Mutating a minibinder against an Arc-like DNA binding domain-containing protein

Our target is an Arc-like DNA binding domain-containing protein from Paracoccaceae.

Here is the target sequence: MSDGKPGRGSDQFALRLPDGMRDRIKAAADTNNRSMNAEIVATLERAYPVPKRASDFDKVISQVMADGVTRSIERPDTTVYFSKTEDGRVILDVVDNAEIRDT

And here is the 67-residue minibinder we start from: SRERVRFNFESGELSEEVIERAFARIVEDPEELEDLLRLMEEYMRPSDEFLRKLARARRRVRALLAQ

However plausible they look, all the structures and binding effects that follow are computed, not measured.

1. We begin with R4H, on the binder's strand, where Arg4 rests against the target's Val95. Computed against the starting design, the mutation is positive for binding. His4 keeps that contact and also lies against the target's Asp93, forming a hydrogen bond to it. Elsewhere, binder Arg25 gains a hydrogen bond to target Thr78, while binder Glu10 loses its salt bridge to target Arg89. A shorter, largely neutral side chain may suit this spot better than arginine. We carry R4H forward in the running best.

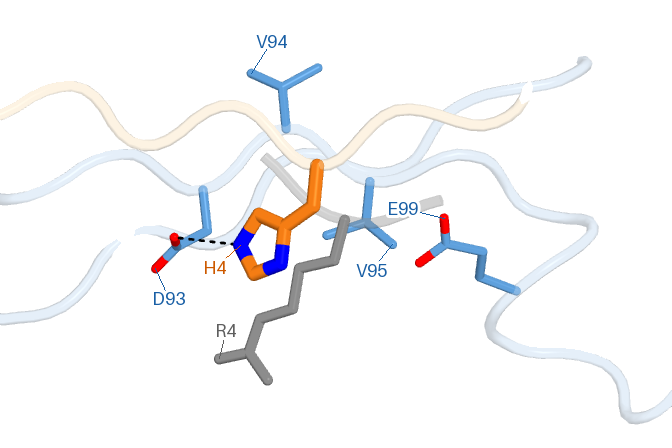
R4H, with the old side chain in gray, the new one in orange, and target residues Asp93, Val94, Val95 and Glu99 in blue. These views use one predicted model apiece and draw its polar contacts as dashes; the text follows the consensus of the predictions, so the two can differ.

2. Next we pair R6I with R45L. The binder's Arg6 lies across target Ile91 and forms a salt bridge with Asp93, while its Arg45 meets target Arg89 through a backbone hydrogen bond and close contact, despite their like charges. Modeling suggests that, with these mutations, the binder loses a great deal of affinity. No reliable bound arrangement emerges. Isoleucine cannot form the salt bridge, which is one plausible cause, but we cannot divide the blame between the two mutations.

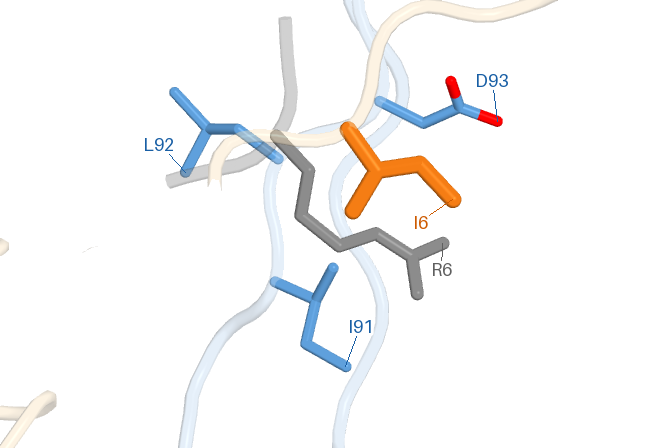
R6I beside the target's Ile91, Leu92 and Asp93.

3. Now consider V5W. The binder's Val5 pairs with the target's Val94 through a hydrogen bond between their backbones. According to the prediction, V5W makes the binder worse at holding the target. Trp5 keeps the bond and adds contact with Val94, but, among other shifts, binder Phe7 comes away from target Leu92 and binder Arg25 loses its bond to Thr78. The large ring probably makes room for itself at its neighbors' expense.

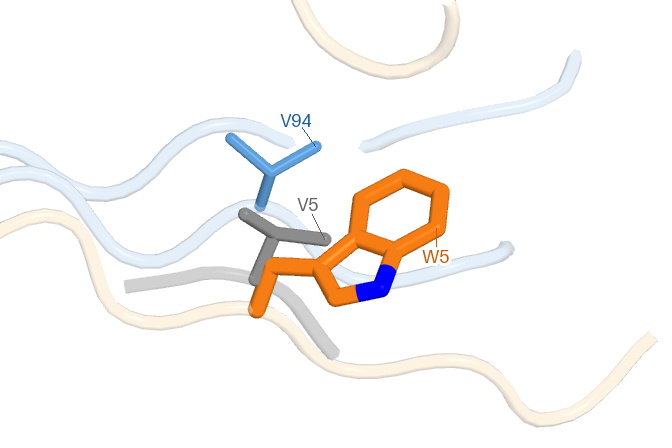
V5W next to the target's Val94.

4. Just before the strand, E3Q changes binder Glu3, whose backbone forms hydrogen bonds with the target's Asp96. Compared with the running best, the computed effect on binding is negative. Gln3 has no lasting contact with the target, although binder Met44 now reaches target Leu92. Since the lost bonds belong to the backbone, the side chain may act indirectly, by changing how this end of the chain lies.

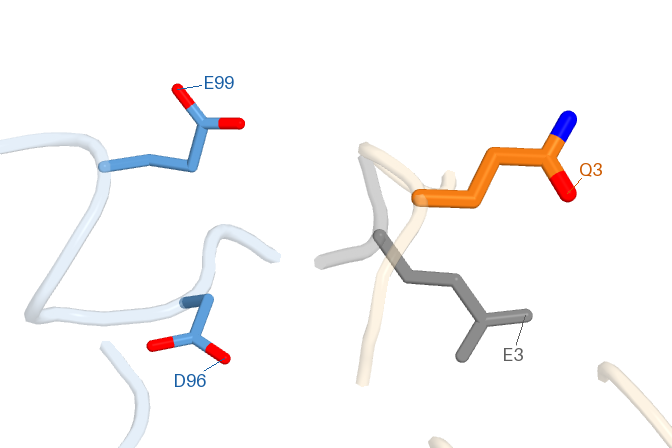
E3Q with the target's Asp96 and Glu99.

5. With R45T we return to the binder's loop residue Arg45, which leans on target Arg89 and shares a backbone hydrogen bond with it. The modeled binder loses affinity upon this mutation. Thr45 only grazes Arg89, and a new contact between binder Met44 and target Val90 does not compensate. Two neighboring positive charges look unfavorable, but the long side chain's contact and the hydrogen bond seem to be worth more than relief from the repulsion.

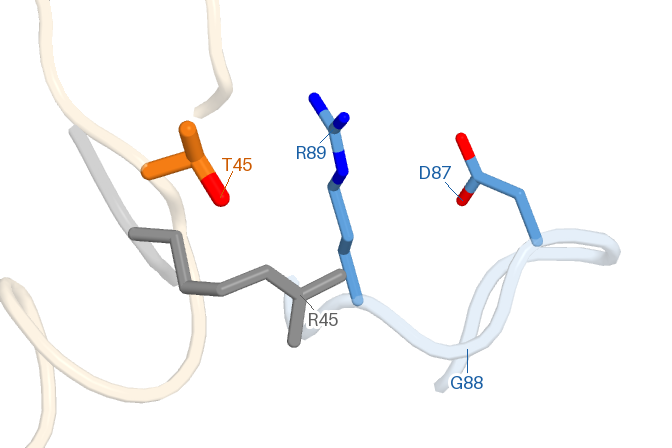
R45T near the target's Asp87, Gly88 and Arg89.

6. This variant combines E3A and F9P, at either end of the binder's strand. Glu3 has its backbone bonds to target Asp96, and Phe9 sits against target Arg89. The prediction is that the pair makes the binder better at holding the target. Ala3 keeps the backbone pairing and nestles against the target's Asp96 and Glu99, while Pro9 still meets Arg89. Binder Asn8 gains contact with target Ile91, and binder Met44 with Val90 and Ile91. Alanine may remove a charge near acidic residues without disturbing the pairing as glutamine does, and proline may stiffen the loop, but neither is tested alone. Both join R4H in the running best.

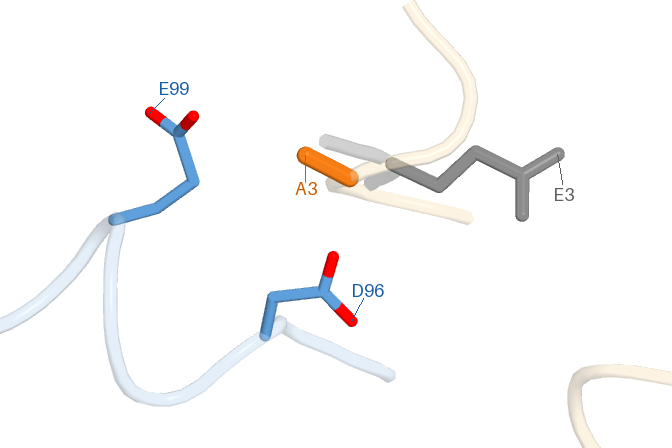
E3A alongside the target's Asp96 and Glu99.

7. R60I takes us to the binder's third helix, where Arg60 has no persistent contact with the target. Computed against the running best, the mutation is flat for binding. Ile60 does not engage the target either, so the position probably has little bearing on the interface. We keep Arg60.

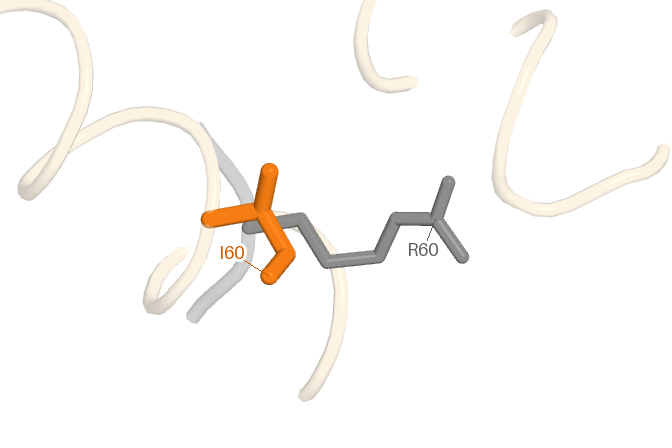
R60I, with no target residue close enough to draw.

8. Here H4S comes with M44L. The binder's His4 forms a hydrogen bond to target Asp93 and touches Val95, and its Met44 lies against target Val90 and Ile91. Modeling suggests that the binder retains its affinity. Ser4 keeps only the Val95 contact, and Leu44 merely brushes the target from Arg89 to Leu92. These thinner contacts do not explain the level result, though they hint that the His4 hydrogen bond is dispensable. Neither mutation is kept.

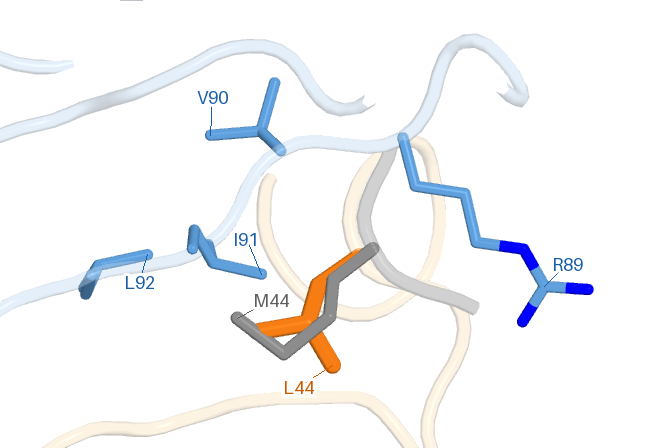
M44L by the target's Arg89, Val90, Ile91 and Leu92.

9. R6K exchanges one positive residue for another. Recall that binder Arg6 covers the target's Ile91 and Asp93 and makes a salt bridge with the latter. According to the prediction, lysine leaves the binder worse at holding the target. Lys6 touches both residues but makes no salt bridge. Farther off, binder Met40 gains contact with target Leu92, but binder Met44 leaves Val90 and Ile91, and binder Arg45 loses its bond to Arg89. Charge alone is apparently not enough, and arginine's reach and flat, forked tip probably matter.

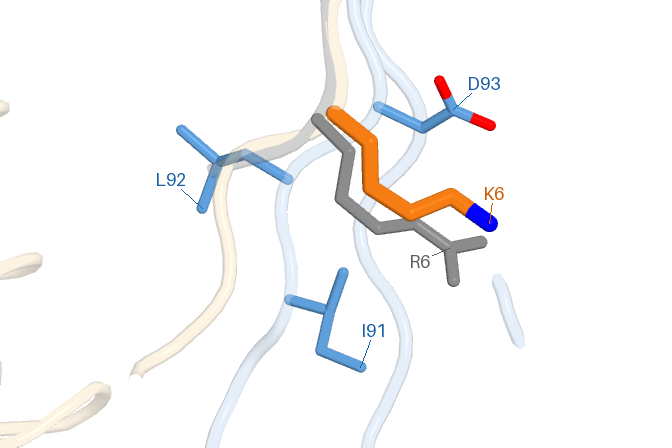
R6K opposite the target's Ile91, Leu92 and Asp93.

10. Now take H4Y together with E28G. Binder His4 contacts the target's Asp93 and Val95, while binder Glu28, in a loop, forms a salt bridge with target Arg75. Against the running best, the computed outcome is flat. Tyr4 reproduces histidine's contacts, including the hydrogen bond, while Gly28 lets go of the target and binder Arg6 sits less closely against Asp93. The Glu28 salt bridge may be expendable, unless tyrosine offsets its loss. The running best stays as it is.

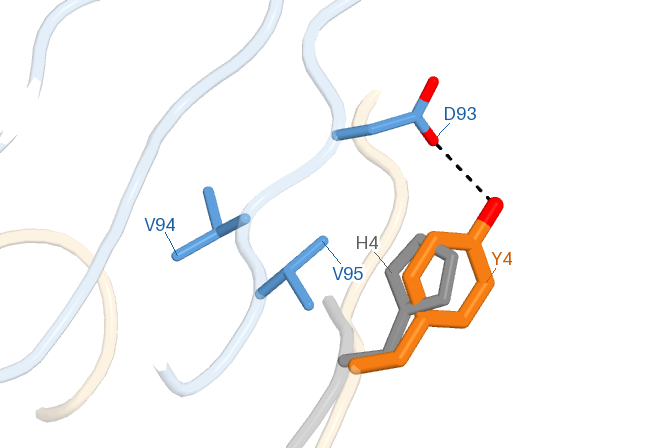
H4Y with the target's Asp93, Val94 and Val95.

11. In the binder's second helix, L36E replaces a leucine that rests on the target's Phe57. Upon this mutation, the modeled affinity falls sharply. The binder can no longer be placed on the target with any confidence. The likely reason is that glutamate brings a charge into a nonpolar contact, where it would have to shed water with little in return.

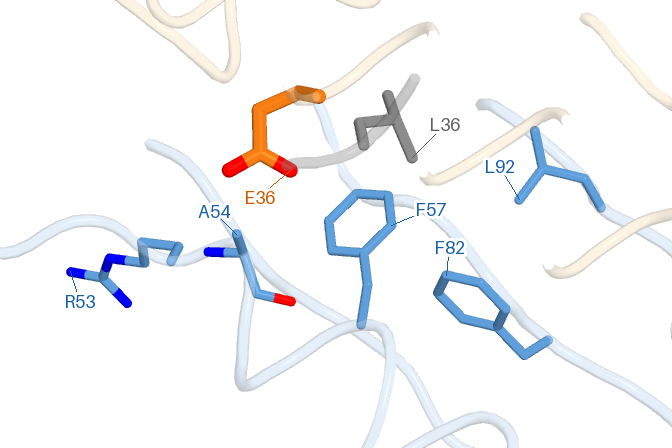
L36E amid target residues including Phe57, Phe82 and Leu92.

12. Our next variant carries I26M and D35P. Binder Ile26 fits against the target's Val80 and Val94 and has a backbone hydrogen bond to Arg75. Binder Asp35 forms a salt bridge with target Lys52 and a hydrogen bond with Ser55, close to the like-charged Asp58. The pair is predicted to make the binder far worse at holding the target. Met26 preserves isoleucine's contacts, but Pro35 scarcely reaches Ser55, and binder Arg45 loses its bond to target Arg89. Proline may distort the second helix as well as removing polar contacts, although methionine could share the blame.

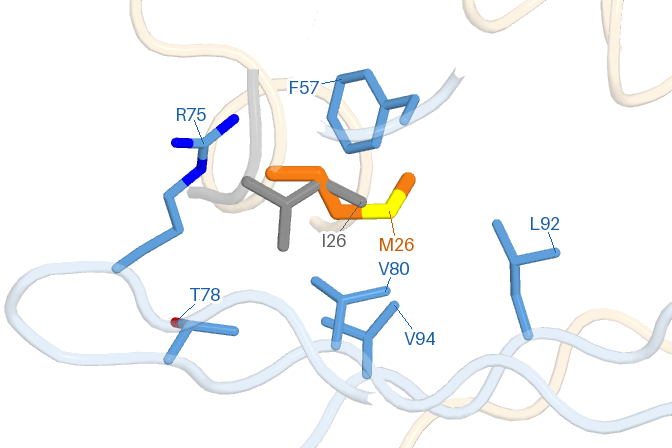
I26M among target residues including Arg75, Val80 and Val94.

13. I26Y changes that same binder isoleucine on its own, at its seat on the target's Val80 and Val94. Computed against the running best, it is strongly negative for binding. Tyr26 touches the target's Phe57, Arg75, Thr78, Thr79 and Val80 and forms a hydrogen bond to the backbone of Ile73, but it gives up Val94. Meanwhile, binder Arg25, Val27 and Asp35 lose interactions with target Thr78, Phe57 and Ser55, respectively. The ring appears too large for the site, finding new partners while unsettling the fit around it.

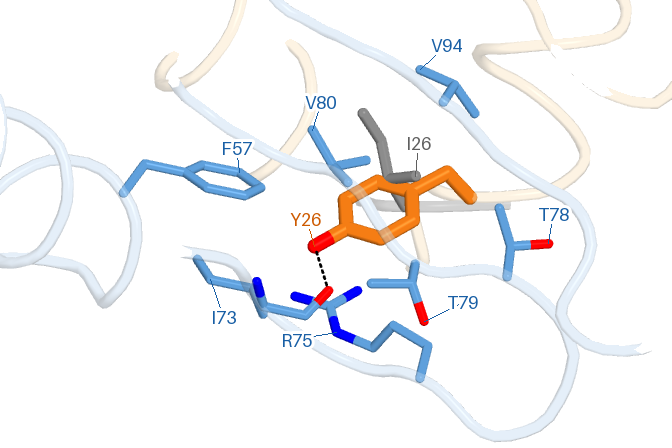
I26Y surrounded by the target's Phe57, Ile73, Arg75, Thr78, Thr79, Val80 and Val94.

14. F7W and A22V enlarge two binder residues that both touch the target's Val94. Phe7 also lies against target Leu92 and pairs with its backbone. Modeling suggests a large loss of affinity. Trp7 and Val22 keep those contacts, but binder Ile26 shifts from target Val94 to Phe57, and binder Asn8 and Met44 leave target Ile91. A regained salt bridge from binder Glu10 to target Arg89 does not make up the difference. Crowding around Val94 is a reasonable guess, whether from one mutation or both.

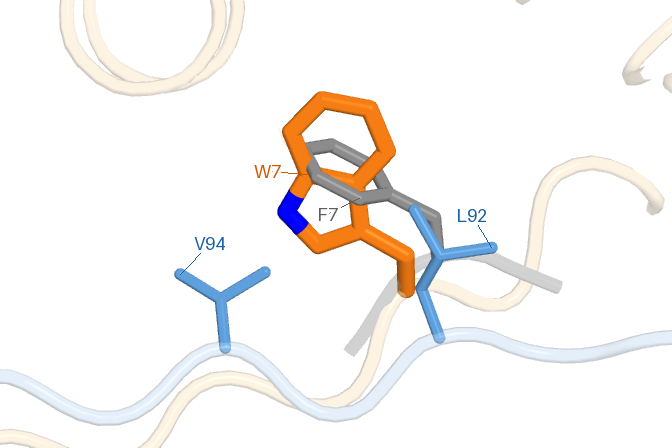
F7W against the target's Leu92 and Val94.

15. D35W and M44V both fall in the binder's second helix. Asp35 has its polar links to the target's Lys52 and Ser55, and Met44 contacts the target's Val90 and Ile91. According to the prediction, this variant is much worse at holding the target. We get no trustworthy bound structure from which to read contacts. Tryptophan may be too bulky for aspartate's polar site, and valine is short and less comfortable in a helix, so either could contribute.

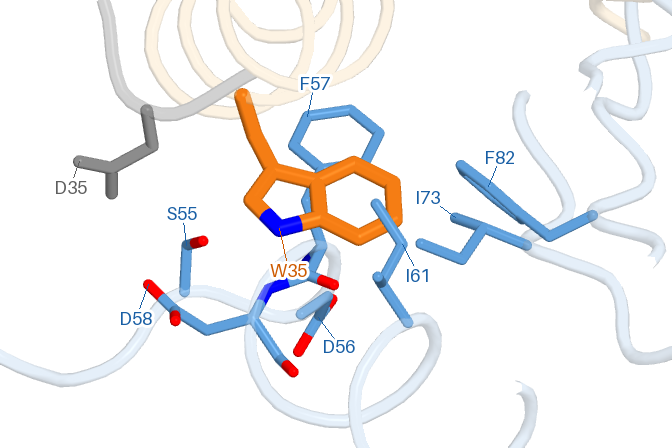
D35W, with the variant laid onto the earlier design's pose, near target residues including Ser55, Phe57, Asp58 and Ile61.

16. L51R puts a charge in the binder's third helix, where Leu51 makes no sustained contact with the target. Compared with the running best, the computed effect on binding is positive. Arg51 has no stable partner on the target either, while binder Met44 trades its contact with target Ile91 for a backbone hydrogen bond to Arg89. The contacts do not really explain the gain, which may come indirectly from how the helices settle. L51R joins the running best.

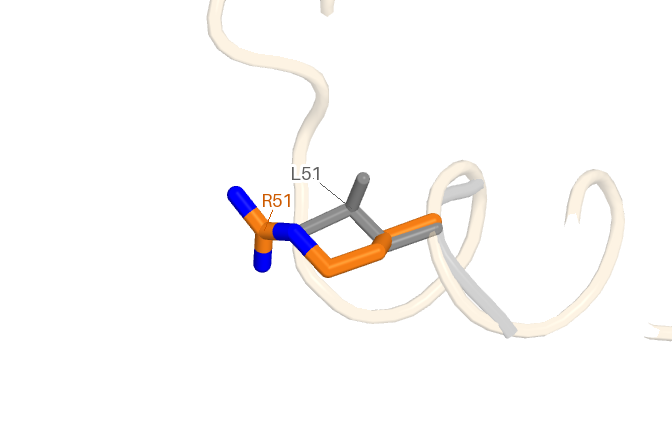
L51R, with no target residue near enough to be shown.

17. E42I alters the second helix at binder Glu42, which has no regular contact with the target. Modeling suggests that the binder keeps about the same affinity. Ile42 likewise finds no partner, presumably because this side chain points away from the interface. We keep Glu42.

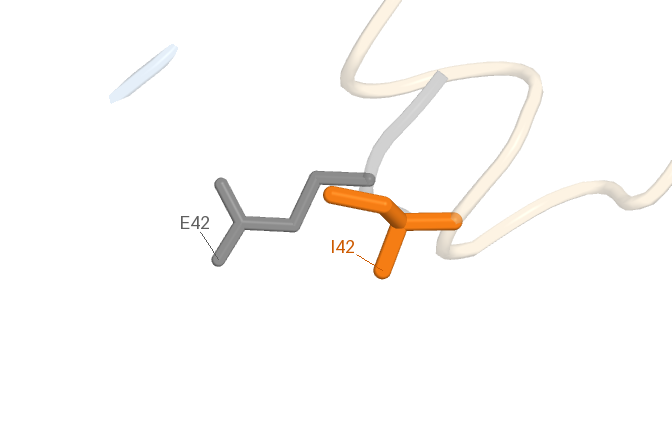
E42I, with no target residue within drawing range.

The best design overall thus carries E3A, R4H, F9P and L51R. It is predicted to bind far better than the starting design, and its interface is modeled with confidence.

Here is its sequence: SRAHVRFNPESGELSEEVIERAFARIVEDPEELEDLLRLMEEYMRPSDEFRRKLARARRRVRALLAQ

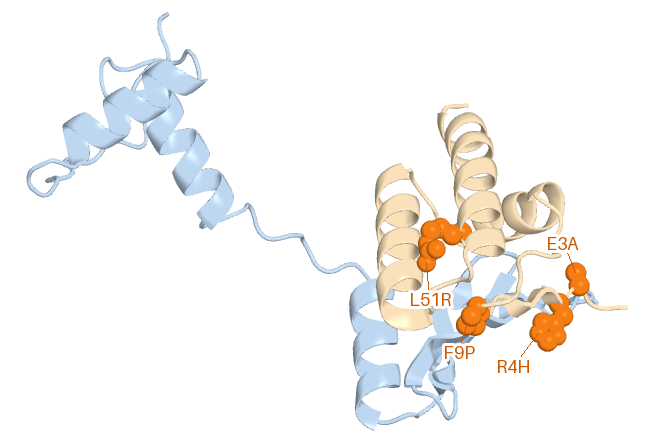
The whole final complex, with the target in pale blue, the binder in pale orange, and the side chains that differ from the start as orange spheres.

So what does this target want? The predictions favor a binder whose residues 3, 5 and 7 pair, backbone to backbone, with the target's Asp96, Val94 and Leu92. Along that stretch they favor valine at 5, phenylalanine at 7, and arginine at 6 for its salt bridge to target Asp93. Histidine does better than arginine at 4, where serine and tyrosine are also tolerated in paired mutations. Alanine at 3 and proline at 9 are favored together.

The predictions also favor closely fitting nonpolar side chains on the helices, notably binder Ile26 against target Val80 and Val94, and binder Leu36 against target Phe57. The binder's Leu39 and Tyr43 extend that surface over the target's Ile61, Met65 and Val90, though no variant tests them. Around this core, the favored design keeps binder Asp35 bonded to target Ser55 and binder Arg45 beside target Arg89, with arginine at 51 away from the interface.

What the predictions discourage is a negative charge at binder position 36, a large ring at 5 or 26, glutamine at 3, and shortening the arginine at 6 or 45. On the less direct evidence of paired mutations, they also argue against proline or tryptophan at 35, and against enlarging 7 and 22 together.